Interviewer: The target is a PLAT domain-containing protein from Flavobacteriales, and this is the sequence used: MKNLKFVFISFSILLMSCHKHNEATNADITLIEPMEGDTLLFGEELHAEGTIVGDGELHGYSLNMINQTTGETLLTKATSDHAETYSFHEHWVNSVTDTSNVKIIVEVELNHDGDMTSKEINVVCLPQ
The binder is a nanobody, numbered sequentially along the chain shown, and it starts as: EVQLVESGGGLVQAGGSLRLSCVASGITLSDRLLAWYRQPPGNERDWVATIYGDDTFYADSVKGRFTVSRDNAKNTLYLQMNSLEPEDTATYYCWDQLRDIWGQGTLVTVSS

Modelled complex:
């Protein structure tokens, strides 16, 4: 009981000290897949896989796939969880009806003020 | 606190034009993925337009009639709506994808 209360007090002080400088100022977004300019045949699965690494605590990310030819959003994933690192692996089966440029957009929120950074990759999706 | 506030809705006759505004506070809108949605009376919310950086995308039903844009100096997202039709009657919302934040909406009524 006494030791647990002391540990809570010490933990609180440590967390407060760390959190004053904990927010990210930048992030490194790495897409393992796809590669810029990849071509997907009809029925092939697109894998959007990668990591986001902050220089401090990040305040959420989103992944979007948009068909630039039609404007359709093909896939959306997002989290508001705070972390210093995110990993993602999302997939979508190519079902386009016309040759389409598909843009994969990863956005990450750096802090409470709404500062963000992003990375995009473009692929070509072929119809049947 | 992050807020999005739409304005510019109103009553307009078919064939008319309106410009909607979405003013942001608590975040800078530049380069963000932002969208306009609309909810016709008694229906589900439908996608209208998206902007990401300089790229714009439109639903088929509005393509050629509506233009989404942003003014970074005013921290404002716009939807220019031309050649309005009664089927465009809806409450229009702006949306910030990353924060999953919506505005309160602005009602557009198009009379025939």
């Amino acid at each position: 009981m006494k030791n647990l209360k002391f540990v809570f007090i010490s933990f609180s002080i440590l967390l407060m000290s760390c959190h004053k400088h904990n927010e990210a100022t930048n992030a490194d977004i790495t897409l393992i897949e796809p590669m810029e300019g990849d071509t997907l045949l009809f029925g092939e699965e697109l894998h959007a896989e990668g990591t986001i690494v902050g220089d401090g605590e990040l305040h959420g990310y989103s992944l979007n796939m948009i068909n630039q030819t039609t404007g359709e959003t093909l896939l959306t994933k997002a989290t508001s969880d705070h972390a210093e690192t995110y990993s993602f692996h999302e997939h979508w089966v190519n079902s386009v009806t016309d040759t389409s440029n598909v843009k994969i957009i990863v956005e990450v929120e750096l802090n409470h003020d709404g500062d963000m950074t992003s990375k995009e990759i473009n692929v070509v999706c072929l119809p049947q | 606190e992050v807020q999005l506030v739409e304005s510019g809705g109103g009553l307009v006759q078919a064939g008319g034009s309106l410009r909607l505004s979405c003013v942001a506070s608590g975040i800078t809108l530049s380069d963000r993925l932002l969208a306009w949605y609309r909810q016709p009376p008694g229906n589900e919310r439908d996608w209208v337009a998206t902007i990401y950086g300089d790229d714009t995308f439109y639903a088929d039903s509005v393509k050629g009639r509506f233009t989404v844009s942003r003014d970074n100096a005013k921290n404002t997202l716009y939807l220019q709506m031309n050649s309005l039709e009664p089927e465009d009657t809806a409450t229009y919302y702006c949306w910030d994808q990353l924060r999953d934040i919506w505005g309160q909406g602005t009602l557009v009524t198009v009379s025939s």
Where do the two meet?

Designer: On a face of the target built mostly from strands, with loops at its edges. Ile66, Ile105 and Met116 give it greasy patches, Glu107, Glu109 and Glu120 make it acidic, and Lys103 adds a positive charge. The loop from Asn111 to Asp115 borders one side, and the loop from Gln68 to Thr70 another. The nanobody brings three loops: CDR1 with Arg32 and Leu33, CDR2 with Tyr52, Asp55 and Phe57, and CDR3 with Gln97, Leu98 and Arg99. Every structure and every effect we discuss is a model's prediction, and no experiment has checked any of them.

Interviewer: The first variant has two substitutions, valine in place of Leu33 in CDR1 and tryptophan in place of Tyr52 in CDR2. What happens?

Designer: The pair is predicted to be strongly harmful, so the parent stays as it is. In the parent, Leu33 rests against the target's Asn64 and its backbone hydrogen-bonds to Glu107. Tyr52 touches Lys103, Ile105 and Glu120 and hydrogen-bonds to Ser118. With both changed, the model no longer settles on a reliable binding pose. One residue shrinks while the other grows, which may upset the fit, but the pair can't tell us which matters more.

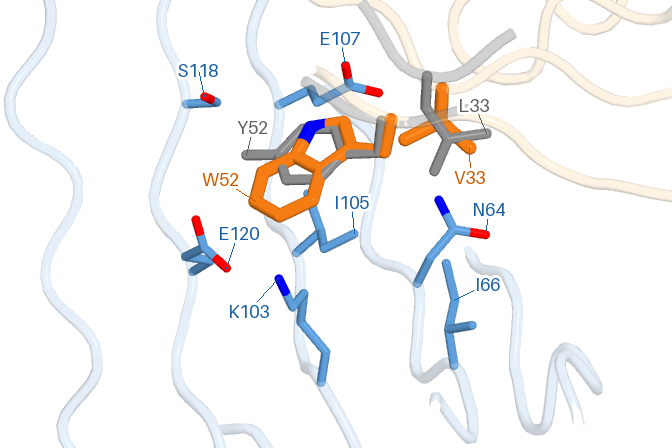
Tyrosine 52 to tryptophan and leucine 33 to valine, near target residues Asn64, Ile105, Glu107 and Ser118, with the old side chains gray, the new ones orange and the target's residues blue. Here and below, any dashes link polar atoms that lie close in one sampled model; a bond that most other predictions lack is treated as absent in the text.

Interviewer: Next, alanine in place of Leu33, alone.

Designer: This substitution is predicted to be strongly harmful, and it is not kept. Again the model finds no pose it trusts. Alanine has a much smaller side chain than leucine, so it probably leaves the spot beside the target's Asn64 poorly filled.

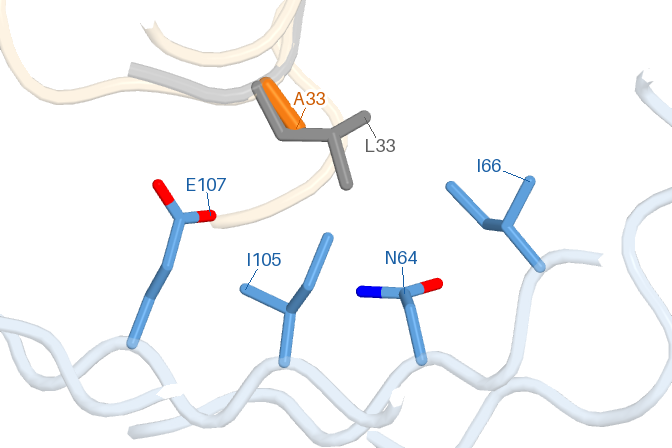
Leucine 33 to alanine, laid onto the earlier design's pose, near target residues Asn64, Ile66, Ile105 and Glu107.

Interviewer: Now CDR2: tryptophan in place of Phe57.

Designer: That is predicted to be strongly helpful, and Trp57 is carried forward in the new parent. Phe57 already lies against the target's Ile66, Gln68 and Gly71. Tryptophan keeps all three contacts, and its side chain adds a hydrogen bond to the backbone of Gln68. Elsewhere, the binder's Gln97 gains a hydrogen bond to the target's Thr76. The likely advantage is a larger aromatic surface that can also hydrogen-bond, which phenylalanine cannot do.

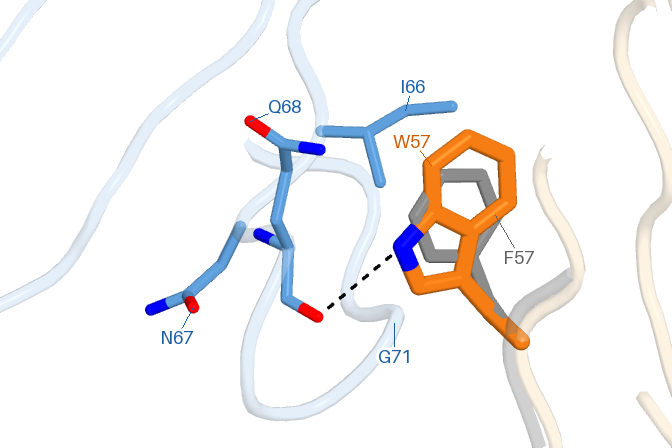
Phenylalanine 57 to tryptophan, near target residues Ile66, Asn67, Gln68 and Gly71.

Interviewer: And isoleucine in place of Leu33?

Designer: It is predicted to be harmful, though less so than alanine, and Leu33 stays. The contacts don't explain this. Isoleucine still touches Asn64, adds Ile105 and Glu107, and keeps the backbone hydrogen bond to Glu107. Tyr52 even gains a hydrogen bond to the target's Glu120. Isoleucine is as greasy as leucine but branches differently, so shape may be the issue.

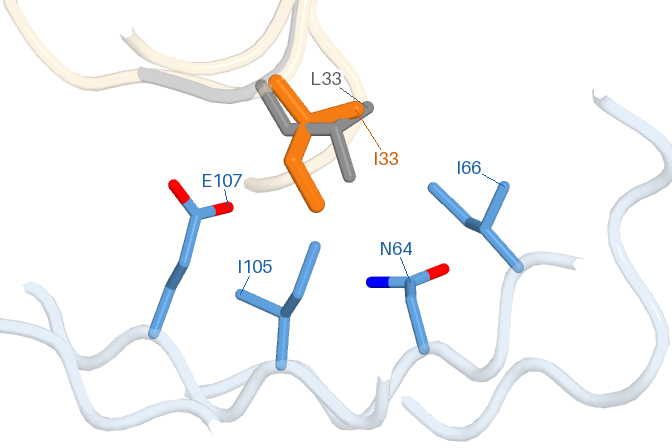
Leucine 33 to isoleucine, near target residues Asn64, Ile66, Ile105 and Glu107.

Interviewer: Tyrosine in place of Trp57?

Designer: Predicted to be harmful, so the parent keeps its tryptophan. Tyrosine still meets Ile66, Gln68 and Gly71, but its hydrogen bond goes to the side chain of Gln68 rather than the backbone. It is also a smaller aromatic, which probably costs some contact surface.

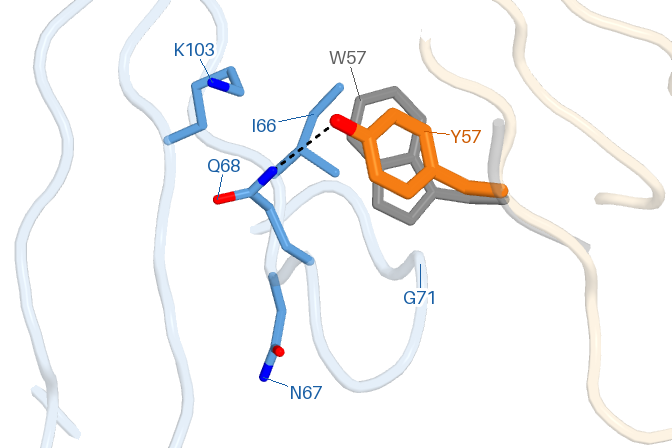
Tryptophan 57 to tyrosine, near target residues Ile66, Gln68, Gly71 and Lys103.

Interviewer: In CDR3, asparagine in place of Arg99.

Designer: The prediction is strongly harmful, and Arg99 remains. In the parent it forms a salt bridge with the target's Glu109 and hydrogen-bonds to the backbone of Asn111 and His112. In the variant, the model loses its confident pose. Asparagine is shorter and uncharged, so it can't replace that salt bridge.

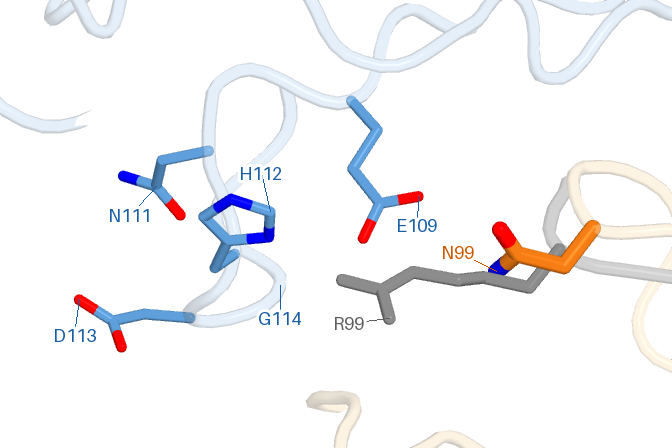
Arginine 99 to asparagine, near target residues Glu109, Asn111, His112 and Gly114.

Interviewer: Then a double variant: phenylalanine in place of Leu33 and lysine in place of Trp57.

Designer: Together they are predicted to be strongly harmful, and neither is kept. Phe33 reaches Asn64, Ile66 and Ile105, but the backbone hydrogen bond to Glu107 is gone. Lys57 touches only Gly71 and hydrogen-bonds to Gln68, losing Ile66. Ile27 also leaves the target's Gly114, and Gln97 loses Thr76. A charged, flexible chain is probably a poor substitute for a broad aromatic here, but the harm can't be divided between the two.

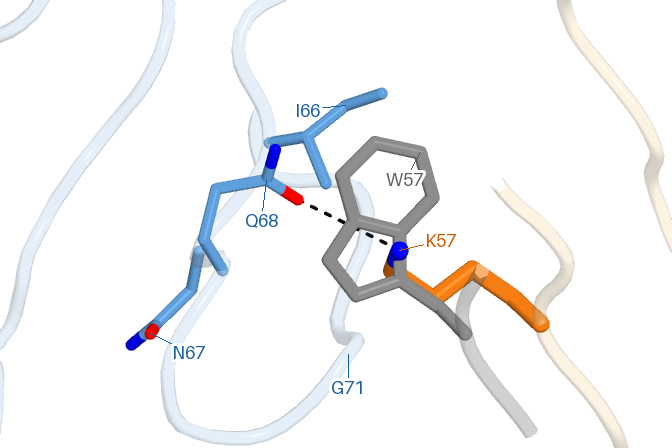
Tryptophan 57 to lysine, near target residues Ile66, Asn67, Gln68 and Gly71.

Interviewer: Lysine in place of Arg32 in CDR1, together with phenylalanine in place of Tyr58 in CDR2?

Designer: This variant is predicted to be harmful, and the parent is unchanged. Arg32 holds a salt bridge with the target's Glu109 and a hydrogen bond to the backbone of Gly114. Lysine keeps the positive charge but makes neither contact, resting against Met116 instead. Residue 58 only grazes Thr70 before and after, so the loss more likely comes from position 32, though the pair doesn't prove it.

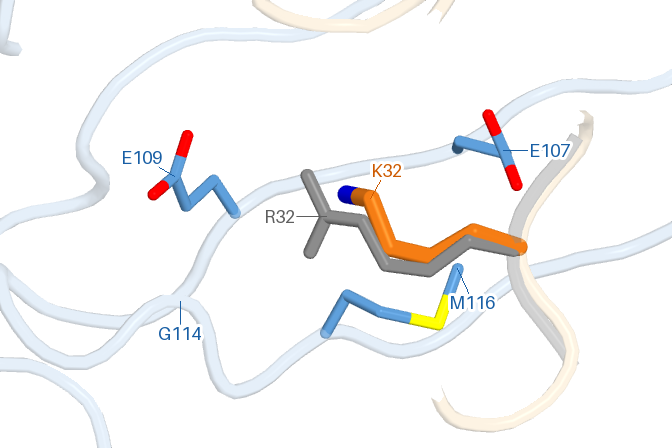
Arginine 32 to lysine, near target residues Glu107, Glu109, Gly114 and Met116.

Interviewer: Threonine in place of Asp55, with lysine in place of Arg99?

Designer: Predicted to be strongly harmful as a pair, so both originals stay. Asp55 forms a salt bridge with the target's Lys103, despite sitting near the like-charged Glu120. Threonine has no charge to offer and merely brushes Gln68. Lys99 still lies against Glu109, but the salt bridge and the hydrogen bonds to the Asn111 and His112 backbone disappear. Losing two charge pairings at once is a likely cause, with the shares unknown.

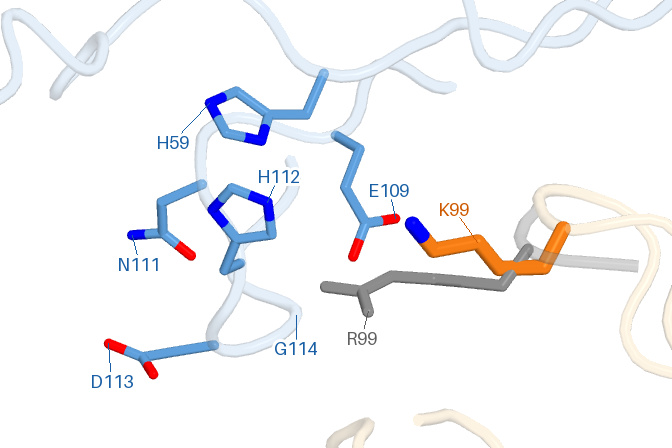
Arginine 99 to lysine, near target residues Glu109, Asn111, His112 and Gly114.

Interviewer: Phenylalanine in place of Trp57 and phenylalanine in place of Leu98, in CDR3?

Designer: The combination is predicted to be harmful, and it is dropped. Leu98 touches Tyr61, Ser62, Glu107 and Glu109 on the target, and Phe98 adds Gly60 and Met116. Phe57, however, loses Ile66, Gly71 and the hydrogen bond to Gln68. Leu33 and Gln97 both come away from Asn64, while Thr28 gains a backbone-to-backbone hydrogen bond with Asp113. The bulkier residue 98 may be shifting its neighbours, but position 57 changed too.

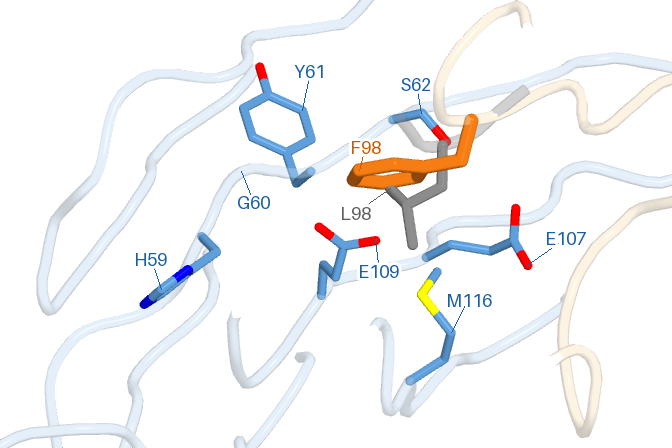
Leucine 98 to phenylalanine, in the variant that also has phenylalanine 57, near target residues Gly60, Tyr61, Glu109 and Met116.

Interviewer: The same change at Leu98, now with tyrosine in place of Trp57?

Designer: Also predicted to be harmful; the parent stands. Phe98 makes the same wider set of contacts, and Tyr57 keeps Ile66, Gln68 and Gly71. Yet Leu33 loses its backbone hydrogen bond to Glu107, and Gln97 again leaves Asn64. Tyrosine at 57 is predicted to be harmful by itself, so this variant can't say how much Phe98 contributes.

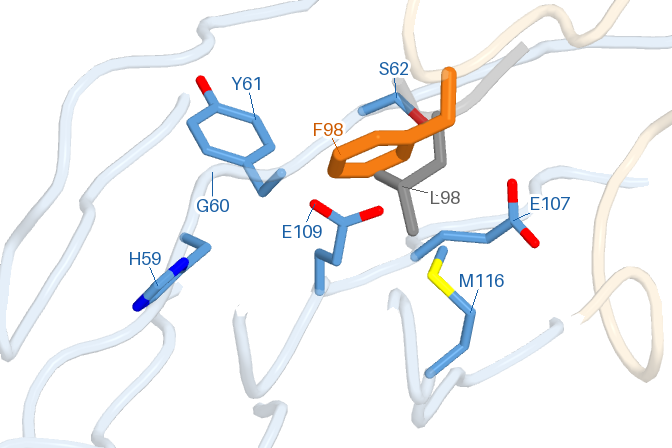
Leucine 98 to phenylalanine, in the variant that also has tyrosine 57, near target residues Gly60, Tyr61, Glu109 and Met116.

Interviewer: Glutamate in place of Tyr52?

Designer: Strongly harmful, by prediction, and not adopted. Tyr52 lies against Lys103 and Ile105 and hydrogen-bonds to Ser118. With glutamate, the model has no dependable pose. A negative charge close to the target's Glu107 and Glu120 is probably repelled, even with Lys103 nearby.

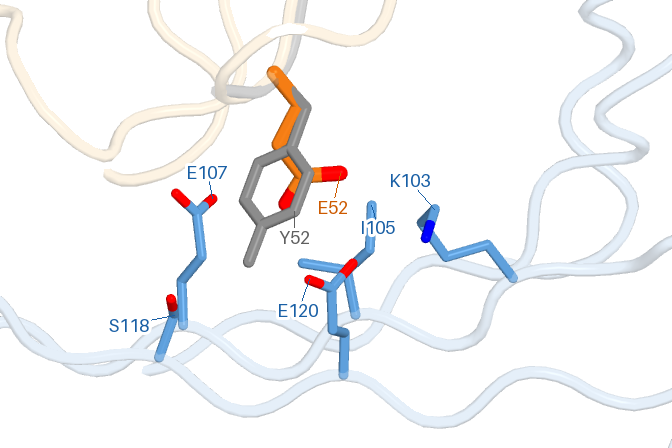
Tyrosine 52 to glutamate, laid onto the earlier design's pose, near target residues Lys103, Ile105, Ser118 and Glu120.

Interviewer: Glutamine in place of Tyr52, with tryptophan in place of Leu98?

Designer: The two together are predicted to be strongly harmful, and the parent keeps Tyr52 and Leu98. Gln52 hydrogen-bonds to Lys103 and Glu107 but gives up the contact with Ile105. Trp98 touches more of the target, adding Gly60, Val108 and Met116. Meanwhile Arg32 loses the Gly114 backbone and Leu33 loses Glu107. A polar chain probably suits greasy Ile105 badly, but the effects aren't separable.

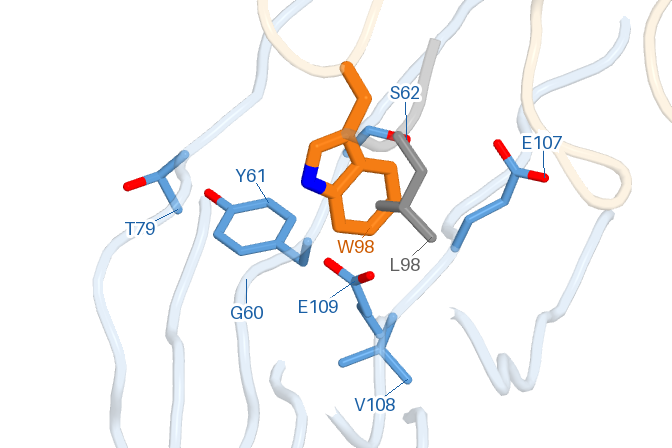
Leucine 98 to tryptophan, near target residues Gly60, Tyr61, Val108 and Glu109.

Interviewer: Glycine in place of Asp31 in CDR1, and phenylalanine in place of Tyr52?

Designer: This pair is predicted to be helpful, and both substitutions enter the parent. Phe52 keeps Ile105 but drops Lys103 and the hydrogen bond to Ser118. Thr28 gains a backbone-to-backbone hydrogen bond with Asp113, and Trp57 gains one to Gln68. Asp31 sits at the fringe near the target's Glu107, so removing its negative charge may ease repulsion. Which substitution helps more is unknown.

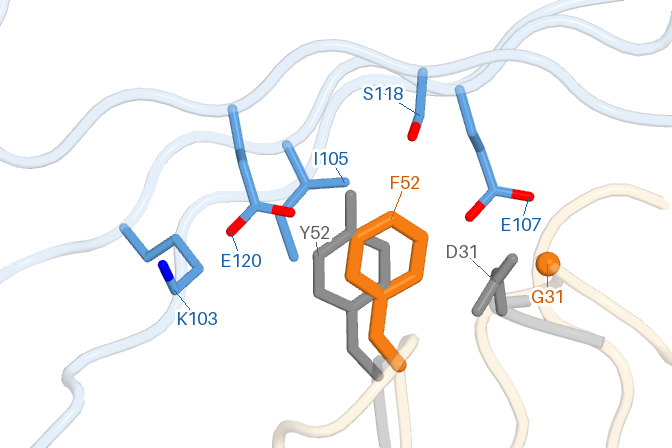
Tyrosine 52 to phenylalanine and aspartate 31 to glycine, near target residues Lys103, Ile105, Glu107 and Ser118.

Interviewer: Leucine in place of Tyr58 and asparagine in place of Gln97?

Designer: Predicted to be helpful, and both are carried forward. The contacts don't show why. Asn97 keeps the hydrogen bonds to Ser62 and Asn64 but loses Thr76, residue 58 still only skims Thr70, and Trp57 loses its hydrogen bond to Gln68.

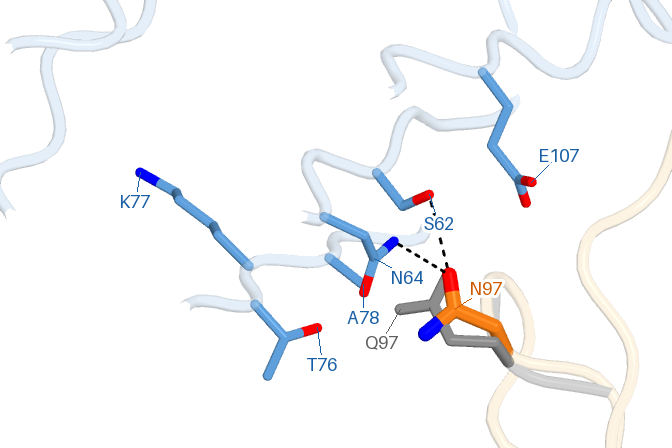
Glutamine 97 to asparagine, near target residues Ser62, Asn64, Thr76 and Glu107.

Interviewer: Valine in place of Trp57?

Designer: It is predicted to be strongly harmful, so Trp57 stays. In this parent the tryptophan covers Ile66, Gln68, Gly71 and Lys103, whereas valine reaches only Gln68 and Gly71. Phe52 moves onto Gln68 and Lys103 and leaves Ser118. Valine is probably just too small to cover this patch.

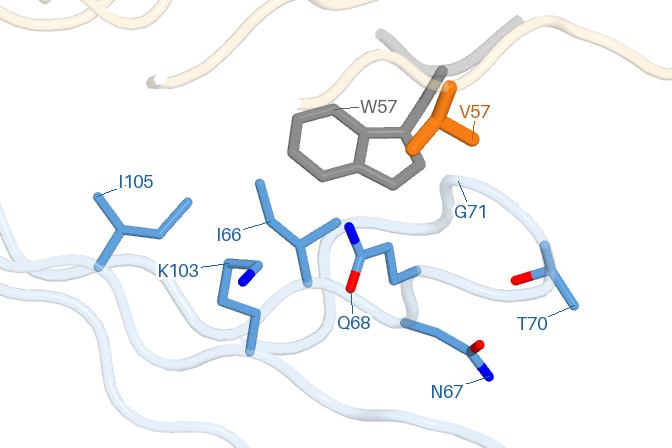
Tryptophan 57 to valine, near target residues Ile66, Gln68, Gly71 and Lys103.

Interviewer: That was the last variant. Which design comes out best?

Designer: The parent that valine failed to improve. It carries Gly31, Phe52, Trp57, Leu58 and Asn97, and is predicted to be far better than the start: EVQLVESGGGLVQAGGSLRLSCVASGITLSGRLLAWYRQPPGNERDWVATIFGDDTWLADSVKGRFTVSRDNAKNTLYLQMNSLEPEDTATYYCWDNLRDIWGQGTLVTVSS

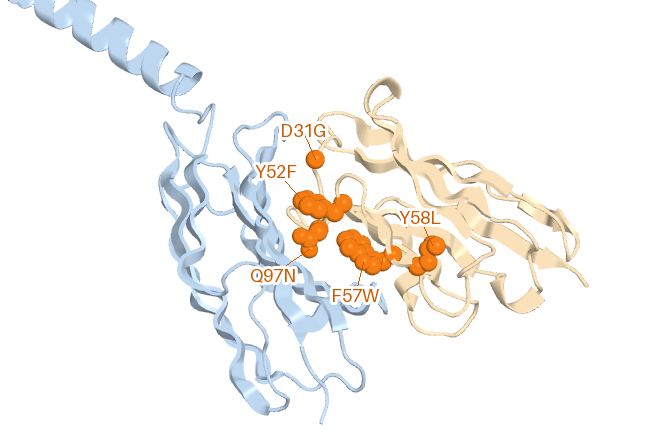
The whole final complex, with the target in pale blue, the nanobody in pale orange and the side chains that differ from the start as orange spheres.

Interviewer: So what does this target want from a binder?

Designer: The predictions favor a broad aromatic at position 57, over Ile66, Gln68 and Gly71. Tryptophan beats phenylalanine, tyrosine and valine in single substitutions, and lysine fails in a pair. Position 33 favors leucine: alanine and isoleucine are each harmful alone, and valine and phenylalanine fare badly in pairs.

Opposite the acidic Glu109, they favor arginine at 99 and probably at 32. Asparagine at 99 is harmful by itself, while lysine at either position was tried only alongside another change. Keeping Asp55 to pair with Lys103 looks sensible, with the same caution.

Position 52, beside Ile105, appears to want an aromatic of moderate size. Phenylalanine arrives in a helpful pair, glutamate is harmful alone, and glutamine and tryptophan appear only in harmful pairs. Leucine at 98 is the safer choice, since larger aromatics add contacts there without a predicted gain, though never in isolation. Asparagine at 97 and leucine at 58 are favored only as a pair.

What to avoid, then, is small or charged side chains at 57, added negative charge at 52, and loss of the positive charge at 99. Counting contacts isn't enough either: several variants gain them and are still predicted to be worse.